# Varying an antibody Fv against a cupin domain-containing protein

The target is a cupin domain-containing protein: MVEPVNLKEHIEYSTGSVVSRTLKENRAGTITLFAFDAGQGLSEHSAPFDAVVQVIDGEGRFIIGGEEHDLKSGQLIIMPANVPHAVRAKQKFKMLLTMLRA

The starting Fv, numbered sequentially along each chain: VH: QVQLQQSGPRLVRPSQTLSLTCAISGDSVSSTDIPWSWIRQSPSRGLEWLGRTIYNSKWSNEYAVSVKSRITVNPDTSRNQFTLQLNSVTPEDTALYYCARIGGGLLGHYFAYWGQGTLVTVSS VL: QSALTQPASVSGSPGQSITISCTGTSSDIGKYEYVTWYQQHPDKAPKVLLYYVNIRPSGVSSRFSGSKSGNTASLTISGLQAEDQADYHCSSYTSSKQWVFGGGTKLTVL

A model of the two together, with the target as the first chain:
Amino acid sequence: MVEPVNLKEHIEYSTGSVVSRTLKENRAGTITLFAFDAGQGLSEHSAPFDAVVQVIDGEGRFIIGGEEHDLKSGQLIIMPANVPHAVRAKQKFKMLLTMLRA
Amino acid sequence: QVQLQQSGPRLVRPSQTLSLTCAISGDSVSSTDIPWSWIRQSPSRGLEWLGRTIYNSKWSNEYAVSVKSRITVNPDTSRNQFTLQLNSVTPEDTALYYCARIGGGLLGHYFAYWGQGTLVTVSS
Amino acid sequence: QSALTQPASVSGSPGQSITISCTGTSSDIGKYEYVTWYQQHPDKAPKVLLYYVNIRPSGVSSRFSGSKSGNTASLTISGLQAEDQADYHCSSYTSSKQWVFGGGTKLTVL
């Protein structure tokens, strides 16, 4: 992708659902946008790689290792490899997820 | 972009070993924590996951219970491929065989990349 | 036999909505959110429509939606179109570390 994108505009909310858009995937990892409608989320799971989450619209709740973190637009959190985590959308929000496969 | 190219025979006699190869481009078979899987499809059983090989400091395998005694999945790092061997085949092993890779980044518990498929017939 | 049960066939007319069920157990669909729906046209490999129950990849029509309740997951296709005529497969992951699929559903668009 050689042209700049407006992250908020590059993915749209969908009623009652979660939408994803992968911007890049290679050996080093992935960069993916997610848009969560209110009441949606990702149930607890873990992954073998660090995941860097940046909230780009709205506010999301992140449960990492059993601890809750509310993130607003402009904030970032790292979900460490092999630590269980969940995502909850009390209200709709968008995030940029970067997975590092190092 | 990850691509999977299959090869191998399309006819196998009962009691013989079915062997298929999946060549990988755009990724490495030894990429950490990436499962490389075989899945088959038949009219009577639909899609069936058969097993996978994965590298994380060491190679390890997991196989479906239904074929565990007969199956081997092997990586080949020098050729960047992985293989399926299914021993002692019967006509019930007649199916369209796919190699597949998990994708979707952090939530990669779905098969995003599939080979083109190889129809294998087990018949006298 | 597959661990997940789907109807063998469903049909609908253009513009209608249809729902395909996928029933498993408390050890798979009832336990994990790793429910995936695949669309498969003749002579092609399966293609992901929805993953993680209801996450839709950008590029897949918003007419496709997913849900689950208890041990049953559902795929709903609204505004049915001729191009939706295909086979549909659900999958899940089990507590015994197995990927499992449903038997598949053939959708006919009349």
């Amino acid at each position: 992708m050689v042209e700049p994108v407006n992250l908020k505009e590059h993915i749209e909310y969908s009623t009652g659902s979660v939408v994803s858009r992968t911007l890049k995937e290679n050996r080093a990892g992935t960069i993916t946008l997610f848009a969560f409608d209110a009441g949606q989320g990702l149930s607890e799971h873990s992954a073998p790689f660090d995941a860097v989450v940046q909230v780009i619209d709205g506010e999301g709740r992140f449960i990492i290792g059993g601890e809750e973190h509310d993130l607003k637009s402009g904030q970032l959190i790292i979900m460490p490899a092999n630590v269980p985590h969940a995502v909850r959308a009390k209200q709709k929000f968008k995030m940029l997820l970067t997975m590092l496969r190092a | 972009q990850v691509q999977l190219q299959q090869s191998g025979p399309r006819l196998v006699r009962p009691s013989q070993t079915l062997s298929l190869t999946c060549a990988i481009s755009g990724d490495s078979v030894s990429s950490t924590d990436i499962p490389w899987s075989w899945i088959r499809q038949s009219p009577s059983r639909g899609l069936e996951w058969l097993g996978r090989t994965i590298y994380n400091s060491k190679w390890s395998n997991e196989y479906a219970v239904s074929v565990k005694s007969r199956i081997t999945v092997n990586p080949d790092t020098s050729r960047n491929q992985f293989t399926l061997q299914l021993n002692s085949v019967t006509p019930e092993d007649t199916a369209l065989y796919y190699c597949a890779r998990i994708g979707g980044g952090l939530l990669g518990h779905y098969f995003a990349y599939w080979g083109q498929g190889t129809l294998v017939t087990v018949s006298s | 036999q597959s661990a997940l049960t789907q109807p063998a066939s469903v049909s609908g007319s253009p513009g209608q909505s249809i729902t395909i069920s996928c029933t498993g157990t408390s050890s798979d669909i009832g336990k994990y959110e790793y429910v995936t729906w695949y669309q498969q046209h003749p002579d092609k490999a399966p293609k992901v429509l929805l993953y993680y129950v209801n996450i839709r990849p950008s590029g897949v029509s918003s007419r496709f939606s997913g849900s689950k309740s208890g041990n049953t997951a559902s795929l709903t296709i609204s505004g049915l179109q001729a191009e939706d005529q295909a086979d549909y497969h659900c999958s899940s992951y089990t507590s015994s570390k197995q990927w499992v699929f449903g038997g598949g559903t053939k959708l006919t668009v009349l």

All structures and effects on binding described here come from computation, not measurement.

## Step 1

What happens when VH R101A and VL R56S remove two arginines? Predicted binding is far weaker. In the parent sequence, VH Arg101 in CDR-H3 forms a salt bridge with target Glu25, while VL Arg56 in CDR-L2 hydrogen-bonds to target Ser14 and pairs backbones with target Val18 and Ser20. The variant cannot be placed reliably, and either loss could be responsible.

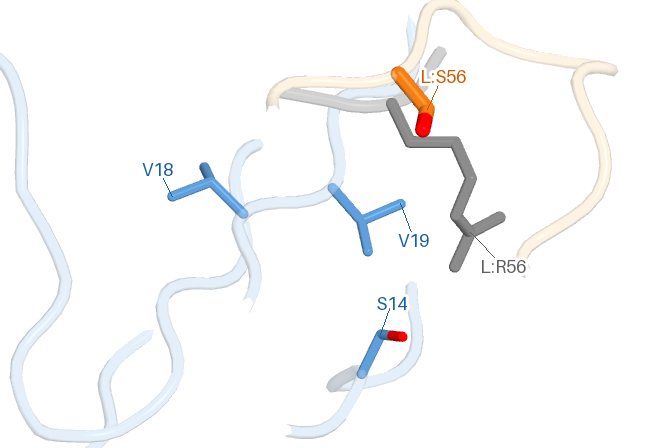
VL R56S overlaid on the parent pose, with the old side chain gray, the new one orange, and target Ser14, Val18 and Val19 blue. The close-ups each come from a single predicted structure, whose polar contacts are dashed; the description keeps to bonds found in a majority of the models.

## Step 2

How do the subtler substitutions VH Y113F and VL P57A fare? They leave predicted binding much weaker, with no dependable pose. Phenylalanine lacks the hydroxyl that VH Tyr113 offers to target Glu25. VL Pro57 only grazes target Ser20, but its ring may help shape CDR-L2.

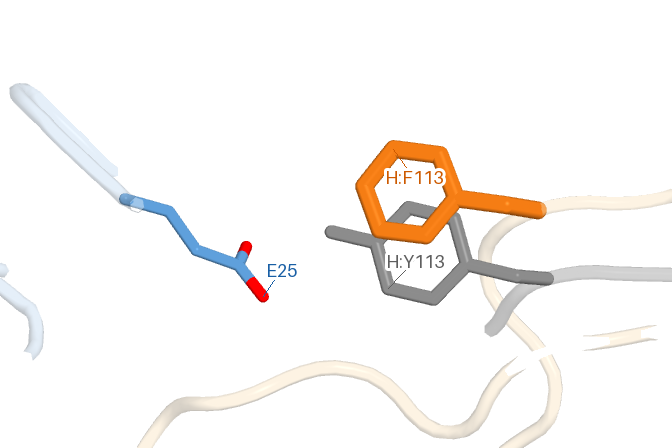
VH Y113F beside target Glu25.

## Step 3

What if VH R101D and VL I55E introduce two acids? Modelled binding is far weaker. The pose is uncertain, but aspartate would probably repel target Glu25, and glutamate would put a charge where VL Ile55 rests against hydrophobic target Val18, Phe34 and Leu42.

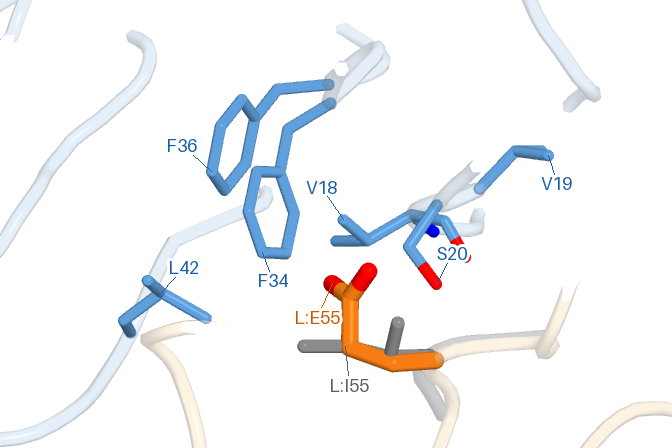
VL I55E overlaid on the parent pose near target Val18, Phe34 and Leu42.

## Step 4

Does shortening a CDR-L1 acid with VL E33D matter? Yes, predicted binding is stronger. Glutamate simply lies against target Ser43, whereas aspartate hydrogen-bonds to it, and VL Tyr52 gains a bond to the same serine. The shorter reach seems to position the carboxylate better. This variant becomes the parent sequence.

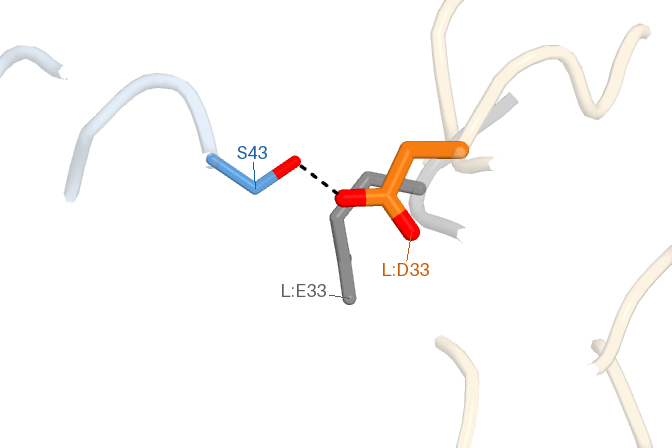
VL E33D beside target Ser43.

## Step 5

What follows from pairing VH D33N with VL P57A? Binding is predicted to be far weaker, and no reliable complex emerges. VH Asp33 in CDR-H1 normally leans on target Phe49. Since VL P57A also appears in step 2, it is a shared suspect, though neither step isolates it.

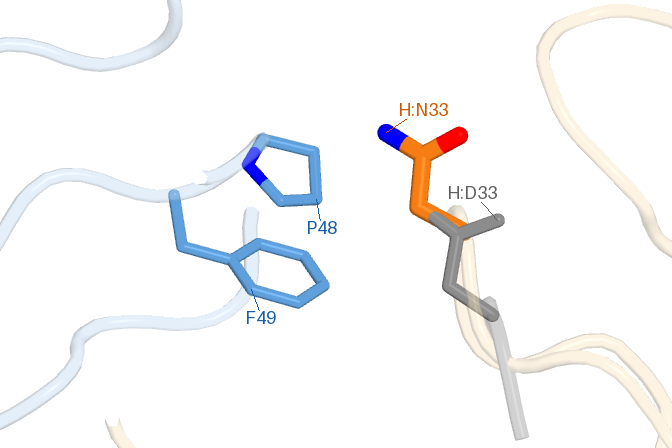
VH D33N near target Pro48 and Phe49.

## Step 6

How does the Fv respond to VH S28V and VL S58K? Its predicted binding is weaker. VH position 28 still just brushes target Arg27. VL Lys58 keeps the backbone bond to target Ser20 but brings a positive charge close to target Arg21, suggesting repulsion.

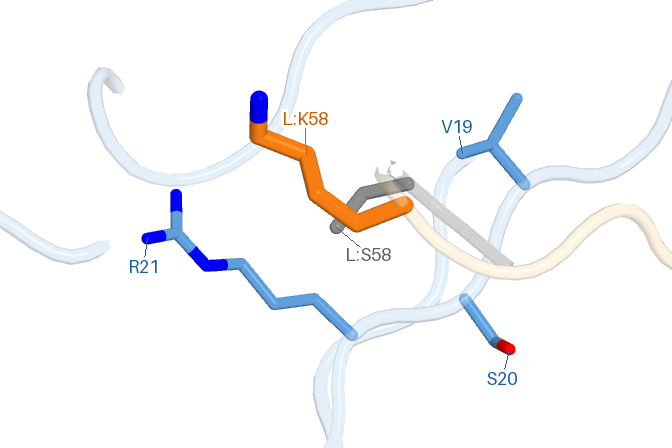
VL S58K with target Val19, Ser20 and Arg21.

## Step 7

What do the larger side chains of VH D27F/S31R do in CDR-H1? Computed binding becomes much weaker. Both original residues lie at the fringe of target Arg27, so removing an acid and adding a base may be unfavorable there, although no trustworthy pose confirms this.

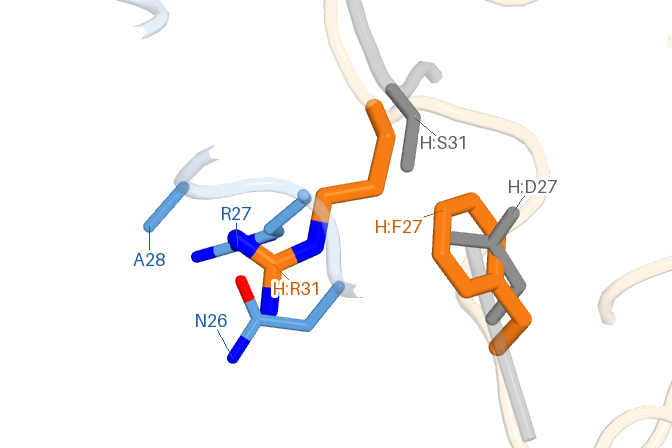
VH D27F/S31R overlaid on the parent pose near target Asn26, Arg27 and Ala28.

## Step 8

What about VL Y52A/P57Q in CDR-L2? Predicted binding is about the same. Alanine gives up the tyrosine's contact with target Leu42 and its hydrogen bonds to target Ser43 and His45, while VH Asp33 gains contact with target Pro48. VL Gln57, like proline, skims target Ser20. The contacts do not explain this tolerance, and the parent sequence stays.

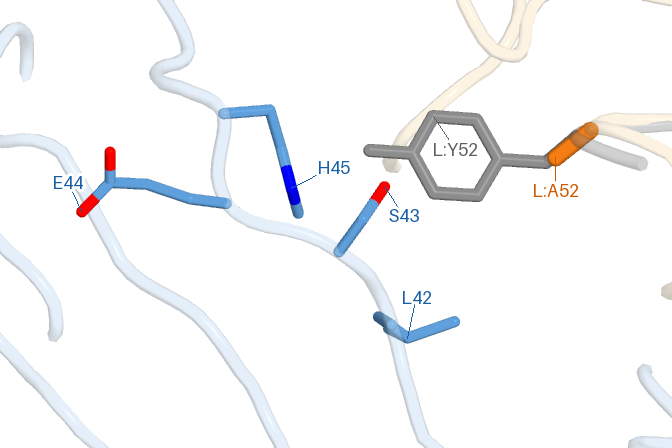
VL Y52A with target Leu42, Ser43 and His45.

## Step 9

Does reversing a charge with VL D33K make a difference? It makes predicted binding weaker. Lysine still hydrogen-bonds to target Ser43, but VL Tyr52 loses bonds to target Ser43 and His45, and VL Ile55 parts from target Leu42. Short aspartate apparently suits this neighborhood better than either lysine or glutamate.

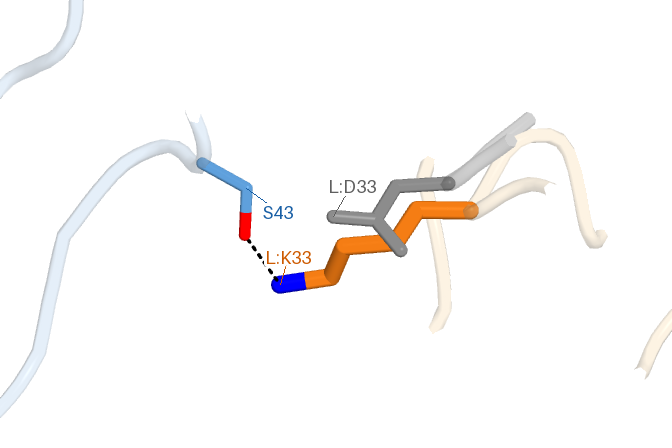
VL D33K beside target Ser43.

## Step 10

Where do VH R101K and VL R56L lead? To far weaker predicted binding. Lysine preserves the salt bridge with target Glu25, and leucine preserves the backbone pairing with target Val18 and Ser20, but the bond to target Ser14 disappears. That loss is a plausible cause, though lysine may also be an imperfect replacement.

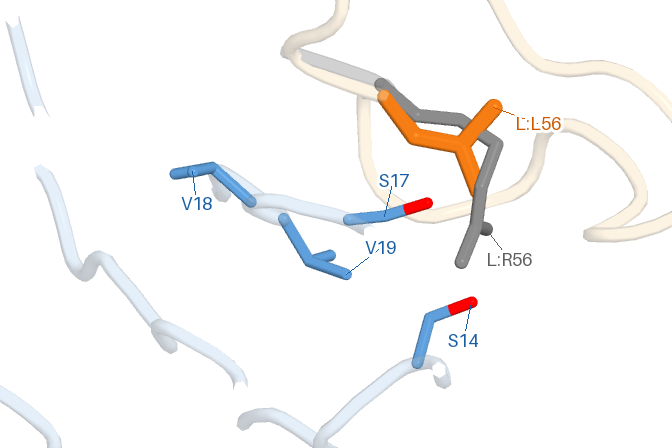
VL R56L near target Ser14, Ser17 and Val18.

## Step 11

And if VL R56H accompanies VH G105I? Modelled binding is again far weaker, with the pose unresolved. Histidine may not reach target Ser14 as arginine does. Isoleucine could also crowd target Thr30 and Met99, which VH Gly105 lightly touches.

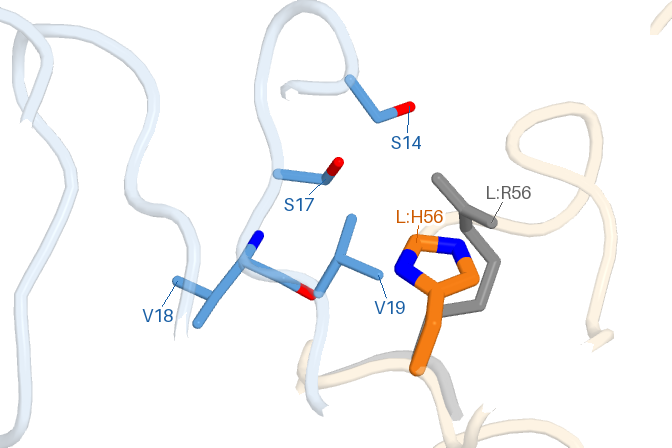
VL R56H overlaid on the parent pose near target Ser14, Ser17 and Val18.

## Step 12

What is the net effect of VH S28R/L107Q? Predicted binding is weaker. VH Arg28 makes fuller contact with target Arg27 than serine does, but in CDR-H3, glutamine loses the leucine's hold on target Phe34, Leu42 and His45. A polar amide probably suits this largely hydrophobic patch poorly.

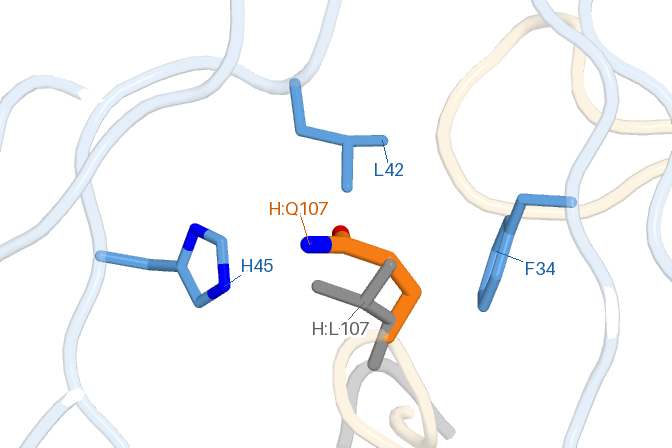
VH L107Q with target Phe34, Leu42 and His45.

## Step 13

What happens when VH G103S/G104S replaces two CDR-H3 glycines? Predicted binding is far stronger. VH Ser104 keeps glycine's backbone bond to target Glu25, adds a side-chain bond to it, and engages target Arg101 through packing and a backbone bond. VH Thr32 also bonds to that arginine, while VL Tyr52 loses its bond to target His45.

VH Ser103 remains marginal to target Glu25 but could stiffen the loop, so the credit belongs to the pair. Both enter the parent sequence.

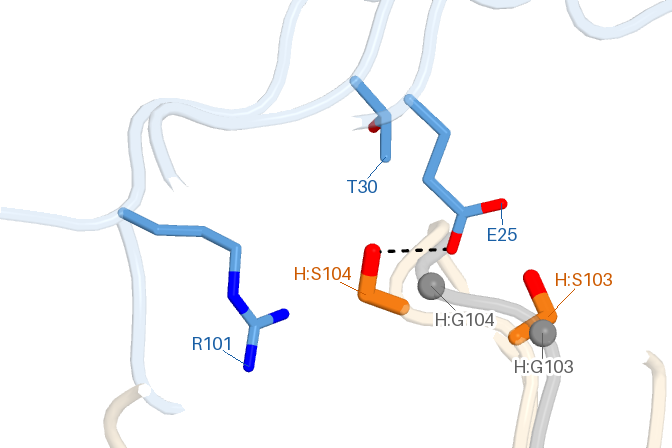
VH G103S/G104S with target Glu25, Thr30 and Arg101.

## Step 14

How do VH S104D and VL I55V compare with this new parent sequence? They give far weaker computed binding. Aspartate forms a salt bridge with target Arg101 but sits near the like charge of target Glu25. Valine retains target Val18 while losing Phe34 and Leu42, and VH Thr32 and Asp33 let go of target Phe49.

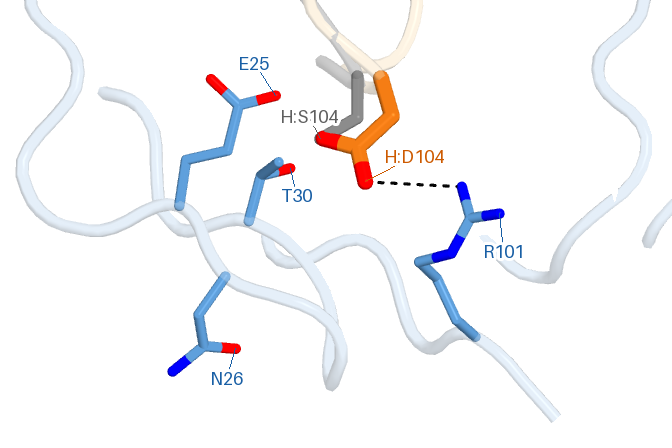
VH S104D near target Glu25 and Arg101.

## Step 15

Does a longer acid, VH S104E, change the picture alongside VL I55V? Predicted binding is still far weaker than the parent sequence's. Glutamate also bridges to target Arg101 but lacks serine's side-chain bond to target Glu25, and valine again reaches only target Val18. The acid, the smaller hydrophobe or both may be responsible.

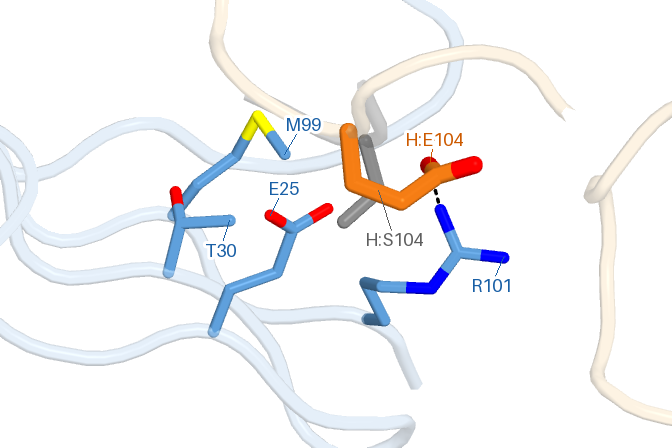
VH S104E near target Glu25, Met99 and Arg101.

## Step 16

What comes of VH T32L with VL N54R? Predicted binding is essentially unchanged. Leucine keeps threonine's contacts with target Phe49 and Arg101 and adds target Ala102, while arginine forfeits asparagine's hydrogen bond to target Gln40. The effects may cancel or both be small. Neither substitution is kept.

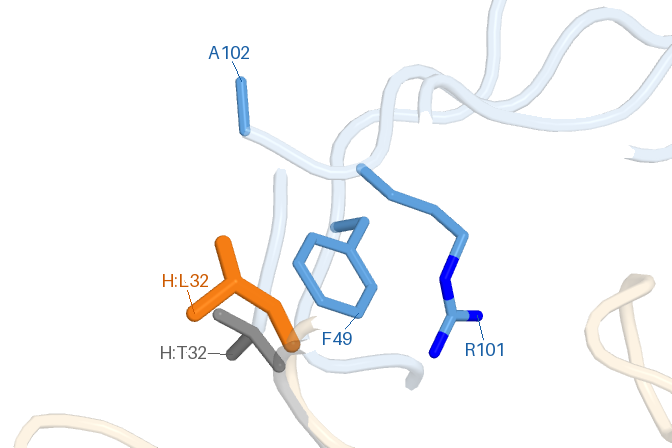
VH T32L with target Phe49, Arg101 and Ala102.

## Step 17

How does VH D27G/L107W fare? Binding is modelled as much weaker. Glycine drops a faint contact with target Arg27. Tryptophan leaves target Leu42, hydrogen-bonds to target His45, and reaches target Ala47, Ala51, Leu97 and Met99. However, the pose shifts, separating CDR-H1 from target Phe49 and breaking the VH Ser104 bond to target Arg101. The large ring may fit only by displacing its neighbors.

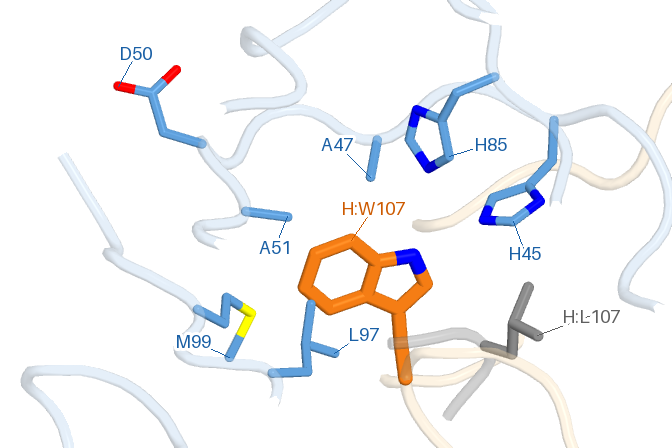
VH L107W among target His45, Ala47, Ala51, Leu97 and Met99.

## Step 18

What does VH N56K/H109Y do in CDR-H2 and CDR-H3? It yields stronger predicted binding, and both substitutions are kept. Neither original residue touches the target consistently. VH Lys56 only grazes target Pro48, and VH Tyr109 has no lasting contact, so direct contacts do not explain the gain.

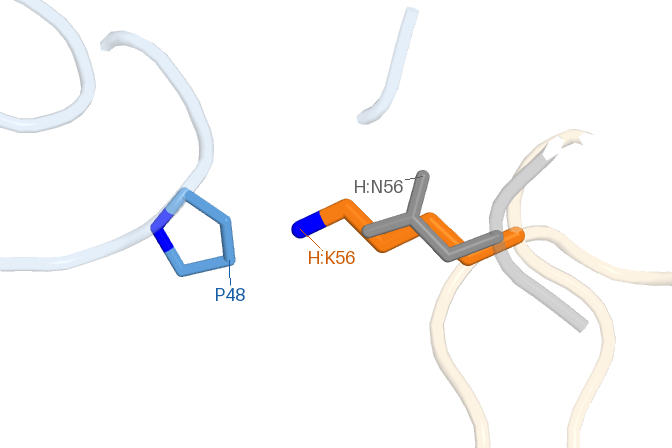
VH N56K near target Pro48.

## What the predictions favor

The best design overall carries VH N56K/G103S/G104S/H109Y and VL E33D, and its predicted binding is far stronger than the start's, with a confidently modelled interface.

Its sequence is: VH: QVQLQQSGPRLVRPSQTLSLTCAISGDSVSSTDIPWSWIRQSPSRGLEWLGRTIYKSKWSNEYAVSVKSRITVNPDTSRNQFTLQLNSVTPEDTALYYCARISSGLLGYYFAYWGQGTLVTVSS VL: QSALTQPASVSGSPGQSITISCTGTSSDIGKYDYVTWYQQHPDKAPKVLLYYVNIRPSGVSSRFSGSKSGNTASLTISGLQAEDQADYHCSSYTSSKQWVFGGGTKLTVL

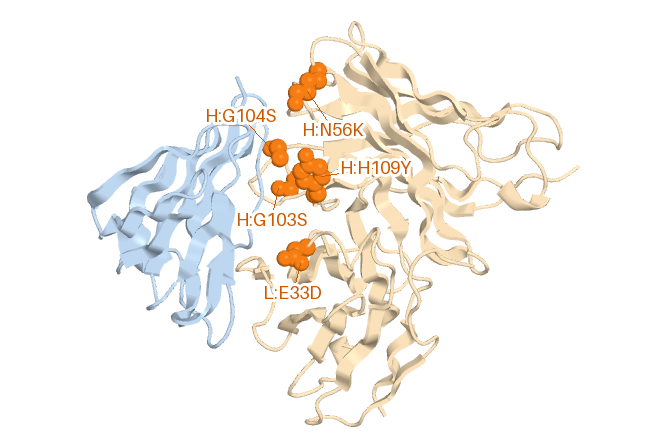
The final complex, with the target pale blue, the binder pale orange, and side chains that differ from the start as orange spheres.

The predictions favor a polar network around target Glu25, built from VH Arg101, Ser104 and Tyr113, with the small, neutral serine also engaging target Arg101. They favor medium-sized hydrophobic side chains as well: VH Leu106 against target His45 and Leu97, VH Leu107 against target Leu42 and His45, and VL Ile55 against target Val18, Phe34 and Leu42. VL Arg56 and Ser58 pair with the backbone of a target strand, the arginine also reaching target Ser14. A short acid at VL position 33 suits target Ser43, while VH Thr32 and Asp33 cover target Phe49.

The same predictions argue against lysine at VL positions 33 and 58, acids at VH positions 101 and 104, a polar or oversized residue at VH position 107, a smaller or charged one at VL position 55, alanine at VL position 57, and replacing either VH Arg101 or VL Arg56. Most of these cautions rest on paired substitutions, so each position's share remains an inference.